The target is the plasmid stabilization system protein from Hyphomicrobiales.

Target sequence: MKYTVLFSDDAEEDVAELLEYLVPAAGEKVAKRYVDRLIDYCYSFETFPERGVFSNKRPGLRLVGYRRKATIAFQVKGDVVVIARIFHRGRNIDFGDASSDLD

Starting nanobody (VHH) binder, numbered sequentially rather than by an antibody scheme: EVQLVESGGRLVRTGGSLRLSCAASGYTLSFQSMGWFRQAPGKEREVVAAIYPLGLNKWYADSVKGRFTISRDNAKNTVYLQMNSLKPEDTAVYYCARPASLKSDFTPEEDYGYWGQGTQVTVSS

A model of the two together, with the target as the first chain:
């Protein structure tokens, strides 16, 4: 069974804000690659979306980490996965080992 | 400076289709929401559709749901409005607009800071 993955407007704004933050630090090409991979990871929830841990803040909300820097908050509702928020730890991405941090 | 230029407005018959384009220029790459508004003669300008910065979410006024589709091509800095099943009540000047900031509300007209000059759409009976 495949789920339909949808981004909330808040989650999309979170990703756009992250991208705008990353461009000065890493350049447009590297920042877009990171953000595209994050979005692709979210879309991978179309299969096996029951991952991560439950948040104690909201019934049914799940949290899963992405590359040690971001937390994806999402809910599974019927055959839909809703990406609710994307939190980025500190927004202080270390680009000293860019391929490792971006992969 | 940000510039928005609409194109594609013309006369079409009831039931027809039309695609509007909004080309953005004069800036570095922007990841802002974009909106389409319309103003019929003697009426207030109203929001028709909006598209979120990465195209993952879209919003439509009830009067156009199922008939209009908003899309964007960020590589071309262009937003589109595909209008199908056009009705005489869709006759208006159509404007594209961009919010003043990333965190602006995306439906109130007052949250938009950059506007095109408009393109006329006329739907004949």
């Amino acid at each position: 069974m495949k789920y339909t993955v949808l981004f909330s407007d808040d989650a999309e704004e979170d990703v756009a804000e992250l991208l705008e933050y990353l461009v000065p630090a890493a350049g447009e090409k590297v920042a877009k690659r990171y953000v595209d991979r994050l979005i692709d990871y979210c879309y991978s929830f179309e299969t096996f979306p029951e991952r991560g841990v439950f948040s104690n803040k909201r019934p049914g909300l799940r949290l899963v980490g992405y590359r040690r820097k971001a937390t994806i908050a999402f809910q599974v509702k019927g055959d839909v996965v809703v990406i609710a928020r994307i939190f980025h730890r500190g927004r202080n991405i270390d680009f000293g080992d860019a391929s490792s941090d971006l992969d | 400076e940000v510039q928005l230029v609409e194109s594609g407005g013309r006369l079409v018959r009831t039931g027809g289709s039309l695609r509007l384009s909004c080309a953005a220029s004069g800036y570095t790459l922007s990841f802002q929401s974009m909106g389409w508004f319309r103003q019929a003669p003697g009426k207030e300008r109203e929001v028709v559709a909006a598209i979120y910065p990465l195209g993952l979410n879209k919003w439509y006024a009830d009067s156009v749901k199922g008939r209009f589709t908003i899309s964007r091509d960020n590589a071309k800095n262009t937003v589109y409005l595909q209008m199908n099943s056009l009705k005489p009540e869709d006759t208006a000047v159509y404007y594209c607009a961009r919010p003043a900031s990333l965190k602006s509300d995306f439906t109130p007209e007052e949250d938009y800071g950059y506007w095109g000059q408009g393109t006329q759409v006329t739907v004949s009976s």

All structures and outcomes described here are computed predictions, and none has been checked by experiment.

The first step is p.Gln32Arg in the binder's CDR1, where glutamine makes no consistent contact with the target. The edit is predicted to stabilize the complex greatly. Arg32 forms a salt bridge with target Glu20, and its greater reach and positive charge probably explain the gain. This variant becomes the current lead.

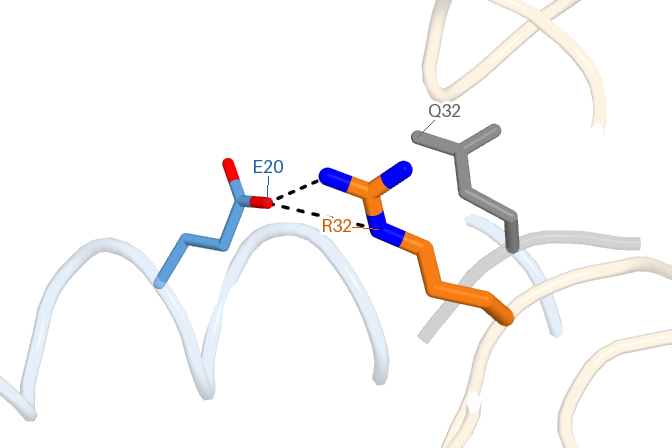
The p.Gln32Arg edit, with the old side chain in gray, the new one in orange and target Glu20 in blue. Throughout, dashed lines are the polar contacts of just the one model drawn; the description keeps to bonds found in a majority of the models.

Next, p.Pro53Asp replaces a CDR2 proline that rests against target Glu12, Glu13 and Ala16. The variant ranks far lower than the current lead and is dropped. No reliable pose emerges, so its contacts are unknown. A negative charge beside these glutamates is likely repelled, and the loop also gives up proline's rigidity.

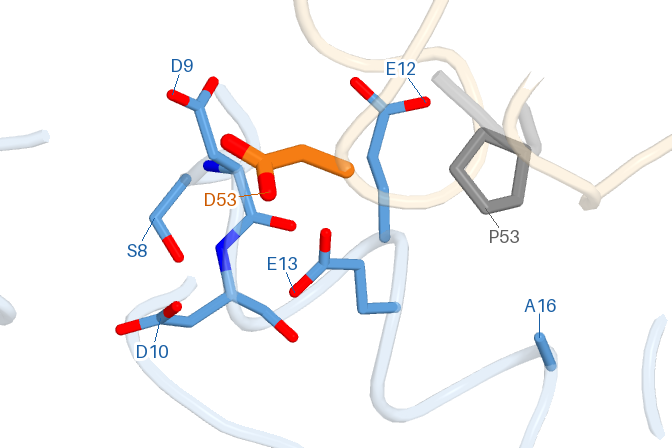
The p.Pro53Asp variant laid onto the earlier pose, with target Ser8, Asp9, Asp10, Glu12, Glu13 and Ala16.

In CDR1, p.Thr28Tyr enlarges a residue that only grazes target Glu28. The ranking is essentially unchanged, and the current lead keeps threonine. Tyr28 finds no lasting contact, which suggests that the ring is accommodated but has nothing to do.

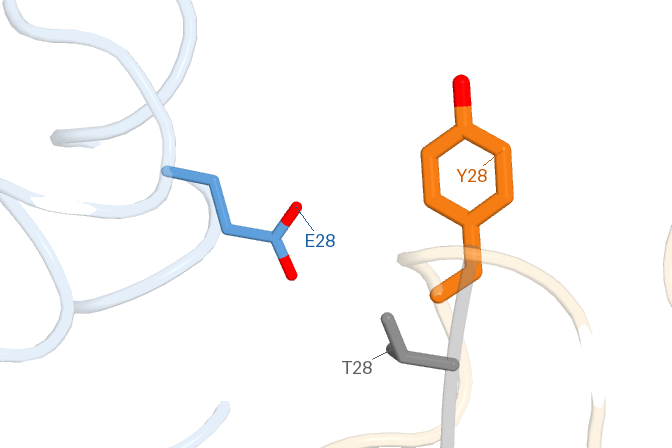
The p.Thr28Tyr edit with target Glu28.

The edit p.Ser104Phe alters a CDR3 serine that brushes target Glu13. It is computed to be unfavorable and is not kept. Phe104 makes the same marginal contact, while binder Phe31 loses its packing against target Val35, and binder Leu54 against target Phe7. The bulky ring may shift the binder, though the local contacts offer no clear explanation.

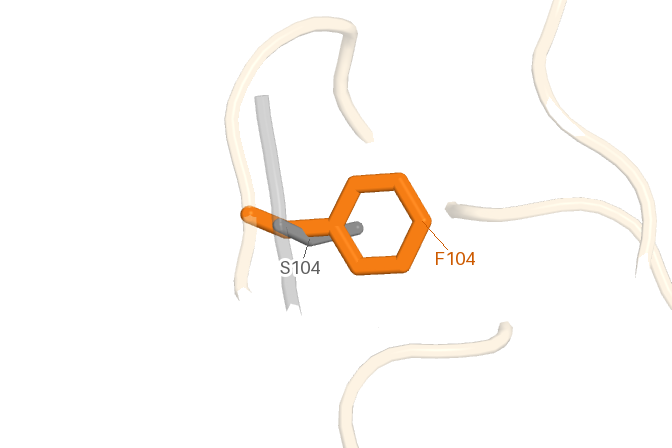
The p.Ser104Phe edit, with no target residue near enough to be drawn.

The following step pairs p.Leu54Ile with p.Leu56Glu in CDR2. Both leucines lie against target Phe7 and Glu12 and hydrogen bond to Glu12 through their backbones, and Leu54 also reaches target Val15 and Ile39. Together the edits are predicted to destabilize the complex severely, so both are discarded. The variant cannot be placed with confidence. A glutamate seems poorly suited to a hydrophobic patch bordered by an acid, but isoleucine's different branching could also contribute.

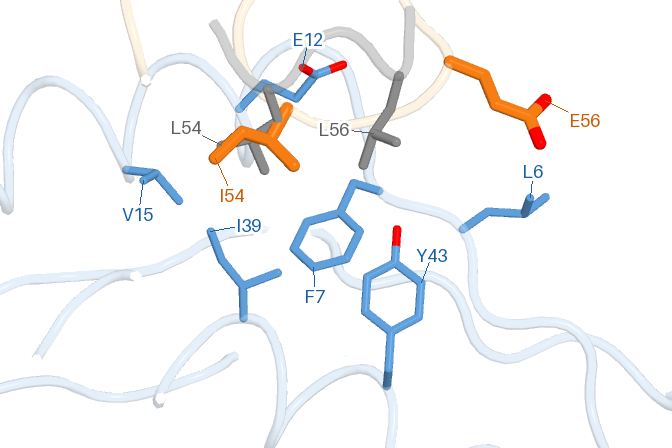
The p.Leu54Ile and p.Leu56Glu variant laid onto the earlier pose, with target Leu6, Phe7, Glu12, Val15, Ile39 and Tyr43.

Binder Tyr52, also in CDR2, hydrogen bonds to target Asp9 and lies across Asp9, Glu12 and Glu13. The edit p.Tyr52Ile is expected to reduce affinity sharply, and tyrosine stays. There is no trustworthy pose to inspect. Isoleucine has neither the hydroxyl nor the broad ring, so it presumably cannot cover this stretch of helix in the same way.

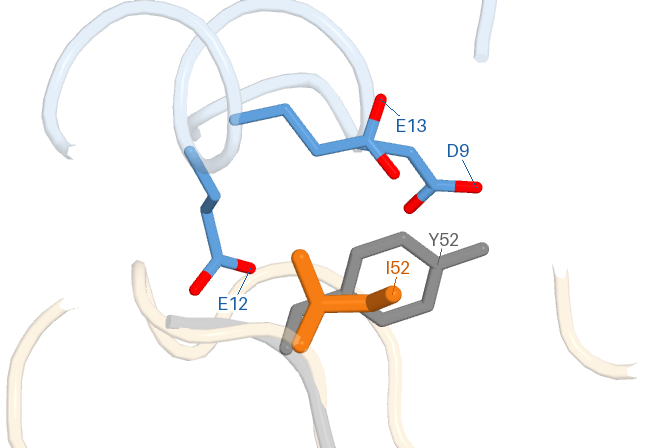
The p.Tyr52Ile variant laid onto the earlier pose, with target Asp9, Glu12 and Glu13.

With p.Lys103Arg, one basic residue replaces another in CDR3. The lysine touches target Glu13, forms a salt bridge with target Asp14 and sits near the like charge of target Arg85. The variant ranks higher and becomes the current lead. Arg103 packs against target Glu13 and Asp14 and forms salt bridges with Glu13, Asp14 and Glu17, although Arg85 remains close. Since the net charge is the same, the gain probably comes from geometry: arginine's broad guanidinium group can engage several carboxylates at once.

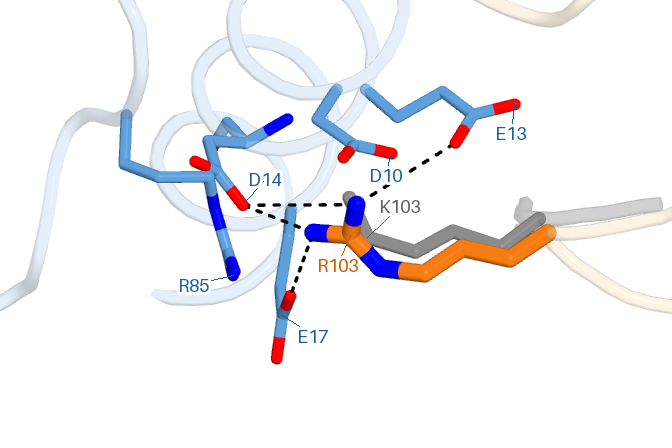
The p.Lys103Arg edit with target Asp10, Glu13, Asp14, Glu17 and Arg85.

At the same position, p.Arg103Phe puts an aromatic ring in place of the arginine that bridges those acids. This is computed to be strongly unfavorable, so arginine is retained. No dependable pose is found. Phenylalanine cannot form salt bridges, and relief from the repulsion of target Arg85 apparently does not make up for their loss.

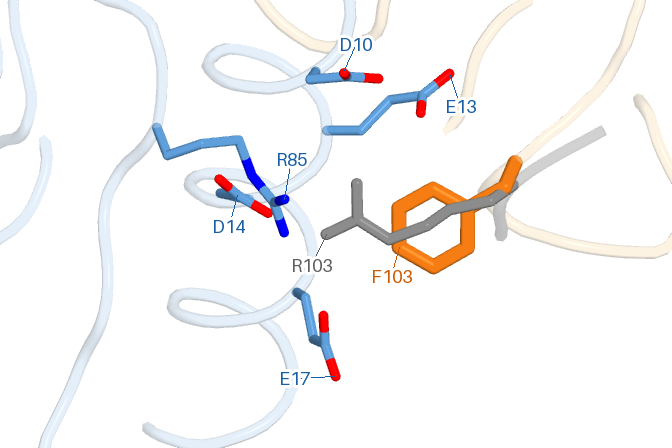
The p.Arg103Phe edit with target Asp10, Glu13, Asp14, Glu17 and Arg85.

Back in CDR1, p.Leu29His changes a residue with no persistent target contact in the current lead. The two designs rank about level, and leucine remains. His29 rests against target Glu20 and binder Ser33 gains a hydrogen bond to target Glu13, but binder Arg103 loses its salt bridge to that same Glu13. These changes may simply cancel.

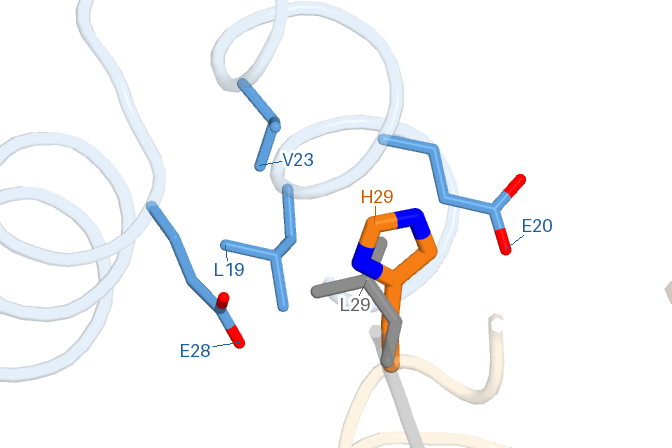
The p.Leu29His edit with target Leu19, Glu20, Val23 and Glu28.

Another step combines p.Leu54Phe and p.Gly55Pro. Both original residues hydrogen bond to target Glu12 through the backbone, and the leucine side chain meets target Glu12, Val15 and Ile39. A large destabilization is predicted, and neither edit is carried forward. The binding pose is uncertain. Proline lacks the backbone NH needed to donate a hydrogen bond and restricts the loop's shape, while phenylalanine may crowd the leucine's site. Either could be responsible.

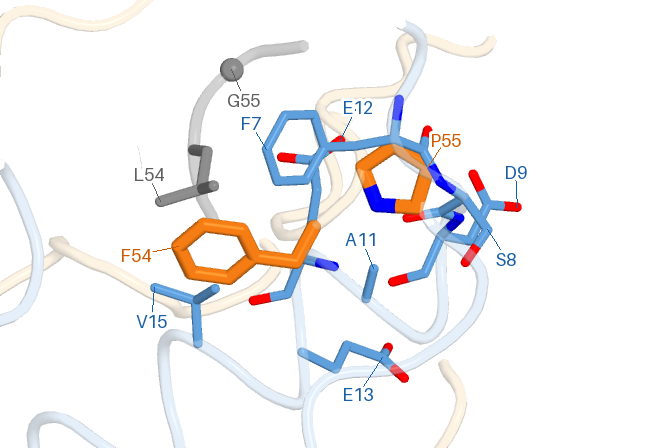
The p.Leu54Phe and p.Gly55Pro variant laid onto the earlier pose, with target residues including Phe7, Glu12 and Val15.

The edit p.Phe31Leu trims a CDR1 side chain that leans on target Leu19. It is expected to enhance affinity and joins the current lead. Leu31 keeps that contact, and binder Leu29 now packs against target Glu28 and Lys32, with a backbone hydrogen bond to Glu28. Binder Asn57 loses a hydrogen bond to target Asp9. The smaller side chain may let CDR1 settle more closely, so that the benefit comes through a neighbor.

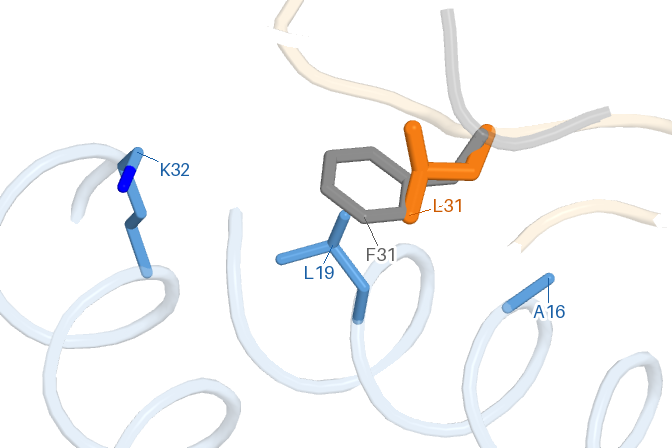
The p.Phe31Leu edit with target Ala16, Leu19 and Lys32.

In CDR3, p.Phe106Ile and p.Asp111Ser together replace residues that have no regular contact with the target. The pair is computed to be favorable, and both enter the current lead. Neither new residue engages the target. Target Glu13, however, gains hydrogen bonds with binder Ser33 and the backbone of binder Arg103, while losing its salt bridge to Arg103 and its packing with binder Tyr52. A changed loop shape or less negative charge facing an acidic surface might help, but the contacts do not settle the cause, and neither edit can be credited alone.

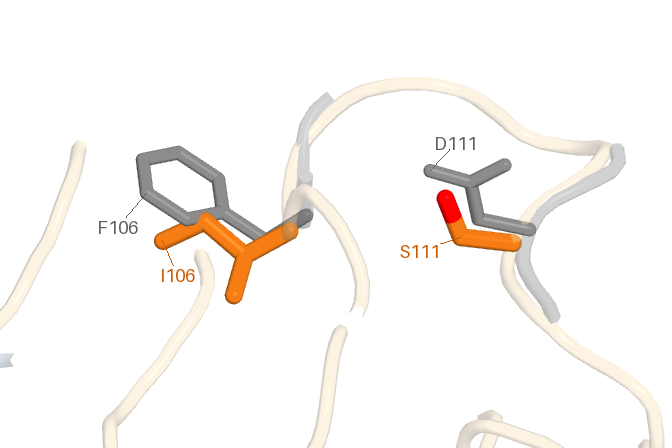
The p.Phe106Ile and p.Asp111Ser edits, with no target residue near enough to be drawn.

Next comes p.Tyr52Ser, at a tyrosine that now covers target Asp9 and Glu12 and still hydrogen bonds to Asp9. The variant ranks far lower and is set aside. Ser52 hydrogen bonds to target Glu12, but the ring's contacts disappear, as does the backbone hydrogen bond from binder Leu56 to Glu12. Taken with the isoleucine result, this suggests that neither a hydroxyl nor hydrophobic bulk alone can stand in for tyrosine.

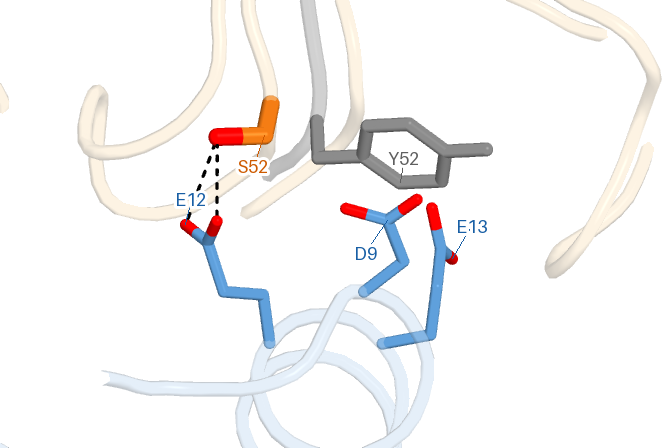
The p.Tyr52Ser edit with target Asp9, Glu12 and Glu13.

The edits p.Leu54Val and p.Leu102Gln span CDR2 and CDR3. Binder Leu54 contacts target Phe7, Glu12, Val15 and Ile39, and binder Leu102 lies along target Ala16, Glu17 and Glu20. The combination is expected to reduce affinity, so both leucines stay. Val54 holds on to Glu12 and Val15 but no longer reaches Phe7 or Ile39. Gln102 gains a hydrogen bond to Glu20 and loses Ala16. Reduced hydrophobic packing is a plausible cause, though each site's share is unknown.

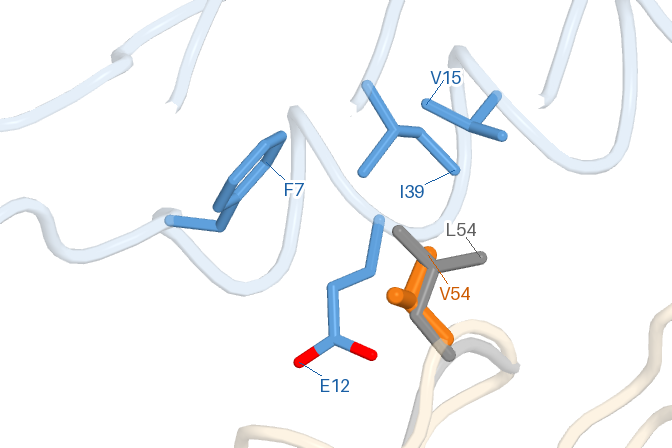
The p.Leu54Val edit with target Phe7, Glu12, Val15 and Ile39.

A further step joins p.Pro53Arg with p.Arg103His. The proline sits on target Glu12, Glu13 and Ala16, while the arginine contacts target Glu13 and forms salt bridges with Asp14 and Glu17. The result is computed to be highly unfavorable, leaving the current lead in place. Arg53 makes salt bridges with target Glu13 and Glu20, but His103 offers only a hydrogen bond to Glu13, and binder Leu29 loses contacts with target Leu19, Glu28 and Lys32. The shorter, mostly neutral histidine probably serves the acids poorly, and losing proline may cost as well. New salt bridges do not guarantee a better design.

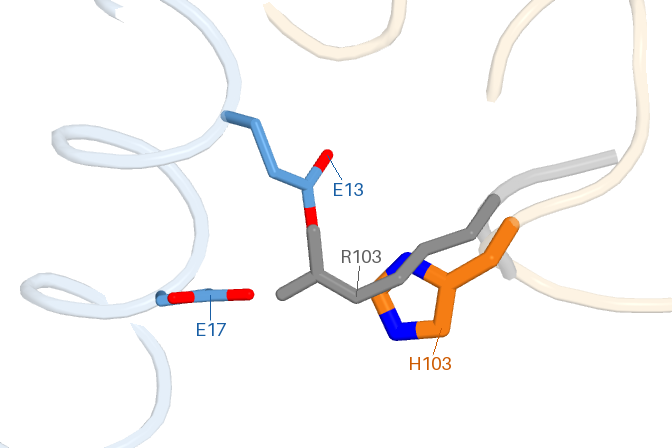
The p.Arg103His edit with target Glu13 and Glu17, the old binder laid onto the new pose.

The edit p.Leu29Phe revisits a leucine that now packs against target Leu19, Val23, Glu28 and Lys32. It is predicted to destabilize the complex and is not adopted. Phe29 has no stable contact, and CDR1 rearranges: binder Thr28 and Ser30 make new interactions with target Glu20, but binder Arg32 loses its salt bridge there and binder Leu31 moves from target Leu19 to Glu17. The ring probably fits poorly where leucine sits. Histidine may have been tolerated earlier because this position was not yet engaged.

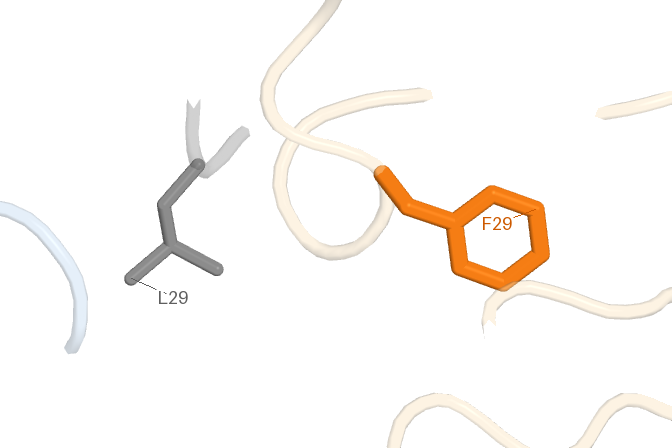
The p.Leu29Phe edit, with the old binder laid onto the new pose and no target residue near enough to be drawn.

In CDR2, p.Asn57Lys replaces an asparagine that hydrogen bonds to target Glu12 and the backbone of target Phe7, and rests against Asp9 and Glu12. Affinity is expected to fall steeply, and asparagine is kept. Lys57 forms a salt bridge with Asp9 and retains the backbone hydrogen bond to Glu12, but the asparagine side chain's hydrogen bonds are gone. A short, well-placed amide appears to matter more here than complementary charge.

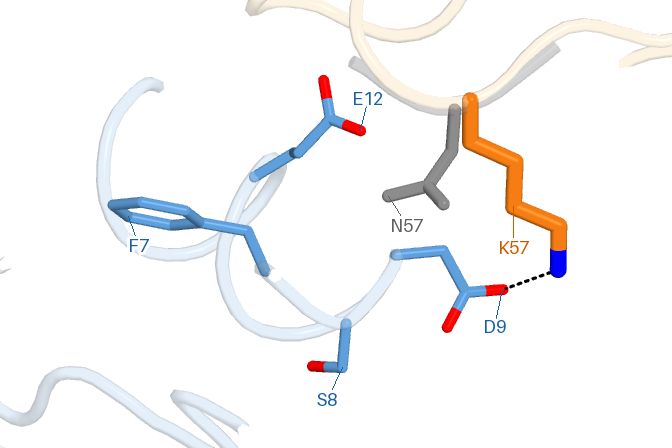
The p.Asn57Lys edit with target Phe7, Ser8, Asp9 and Glu12.

The best design overall carries p.Phe31Leu, p.Gln32Arg, p.Lys103Arg, p.Phe106Ile and p.Asp111Ser. It ranks far higher than the starting nanobody, and its interface is predicted with confidence.

Final sequence: EVQLVESGGRLVRTGGSLRLSCAASGYTLSLRSMGWFRQAPGKEREVVAAIYPLGLNKWYADSVKGRFTISRDNAKNTVYLQMNSLKPEDTAVYYCARPASLRSDITPEESYGYWGQGTQVTVSS

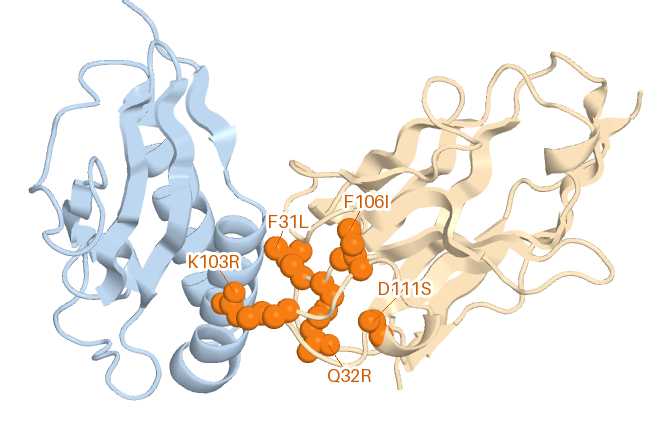
The whole final complex, with the target in pale blue, the binder in pale orange and side chains that differ from the start as orange spheres.

Against this target, the predictions favor a binder that meets an acidic helix with well-placed arginines: Arg32 opposite target Glu20, and Arg103 opposite target Asp14 and Glu17. They also favor an intact CDR2, with the backbone of binder residues 54 to 57 hydrogen bonding to target Glu12. That loop does best with tyrosine at 52, proline at 53 and asparagine at 57. Binder Leu54, Gly55 and Leu56 are also worth keeping, with Leu54 reaching target Phe7, Val15 and Ile39, although the evidence for them comes from paired edits.

Around this core, the predictions favor leucine over phenylalanine at binder positions 29 and 31, beside target Leu19. Paired edits also support Leu102 along the helix, and Ile106 with Ser111 away from the interface. The changes to avoid are acidic side chains near target Glu12 and Glu13, a bulky ring at binder position 104, loss of the positive charge at 103, and new charge pairs gained at the expense of existing packing and hydrogen bonds.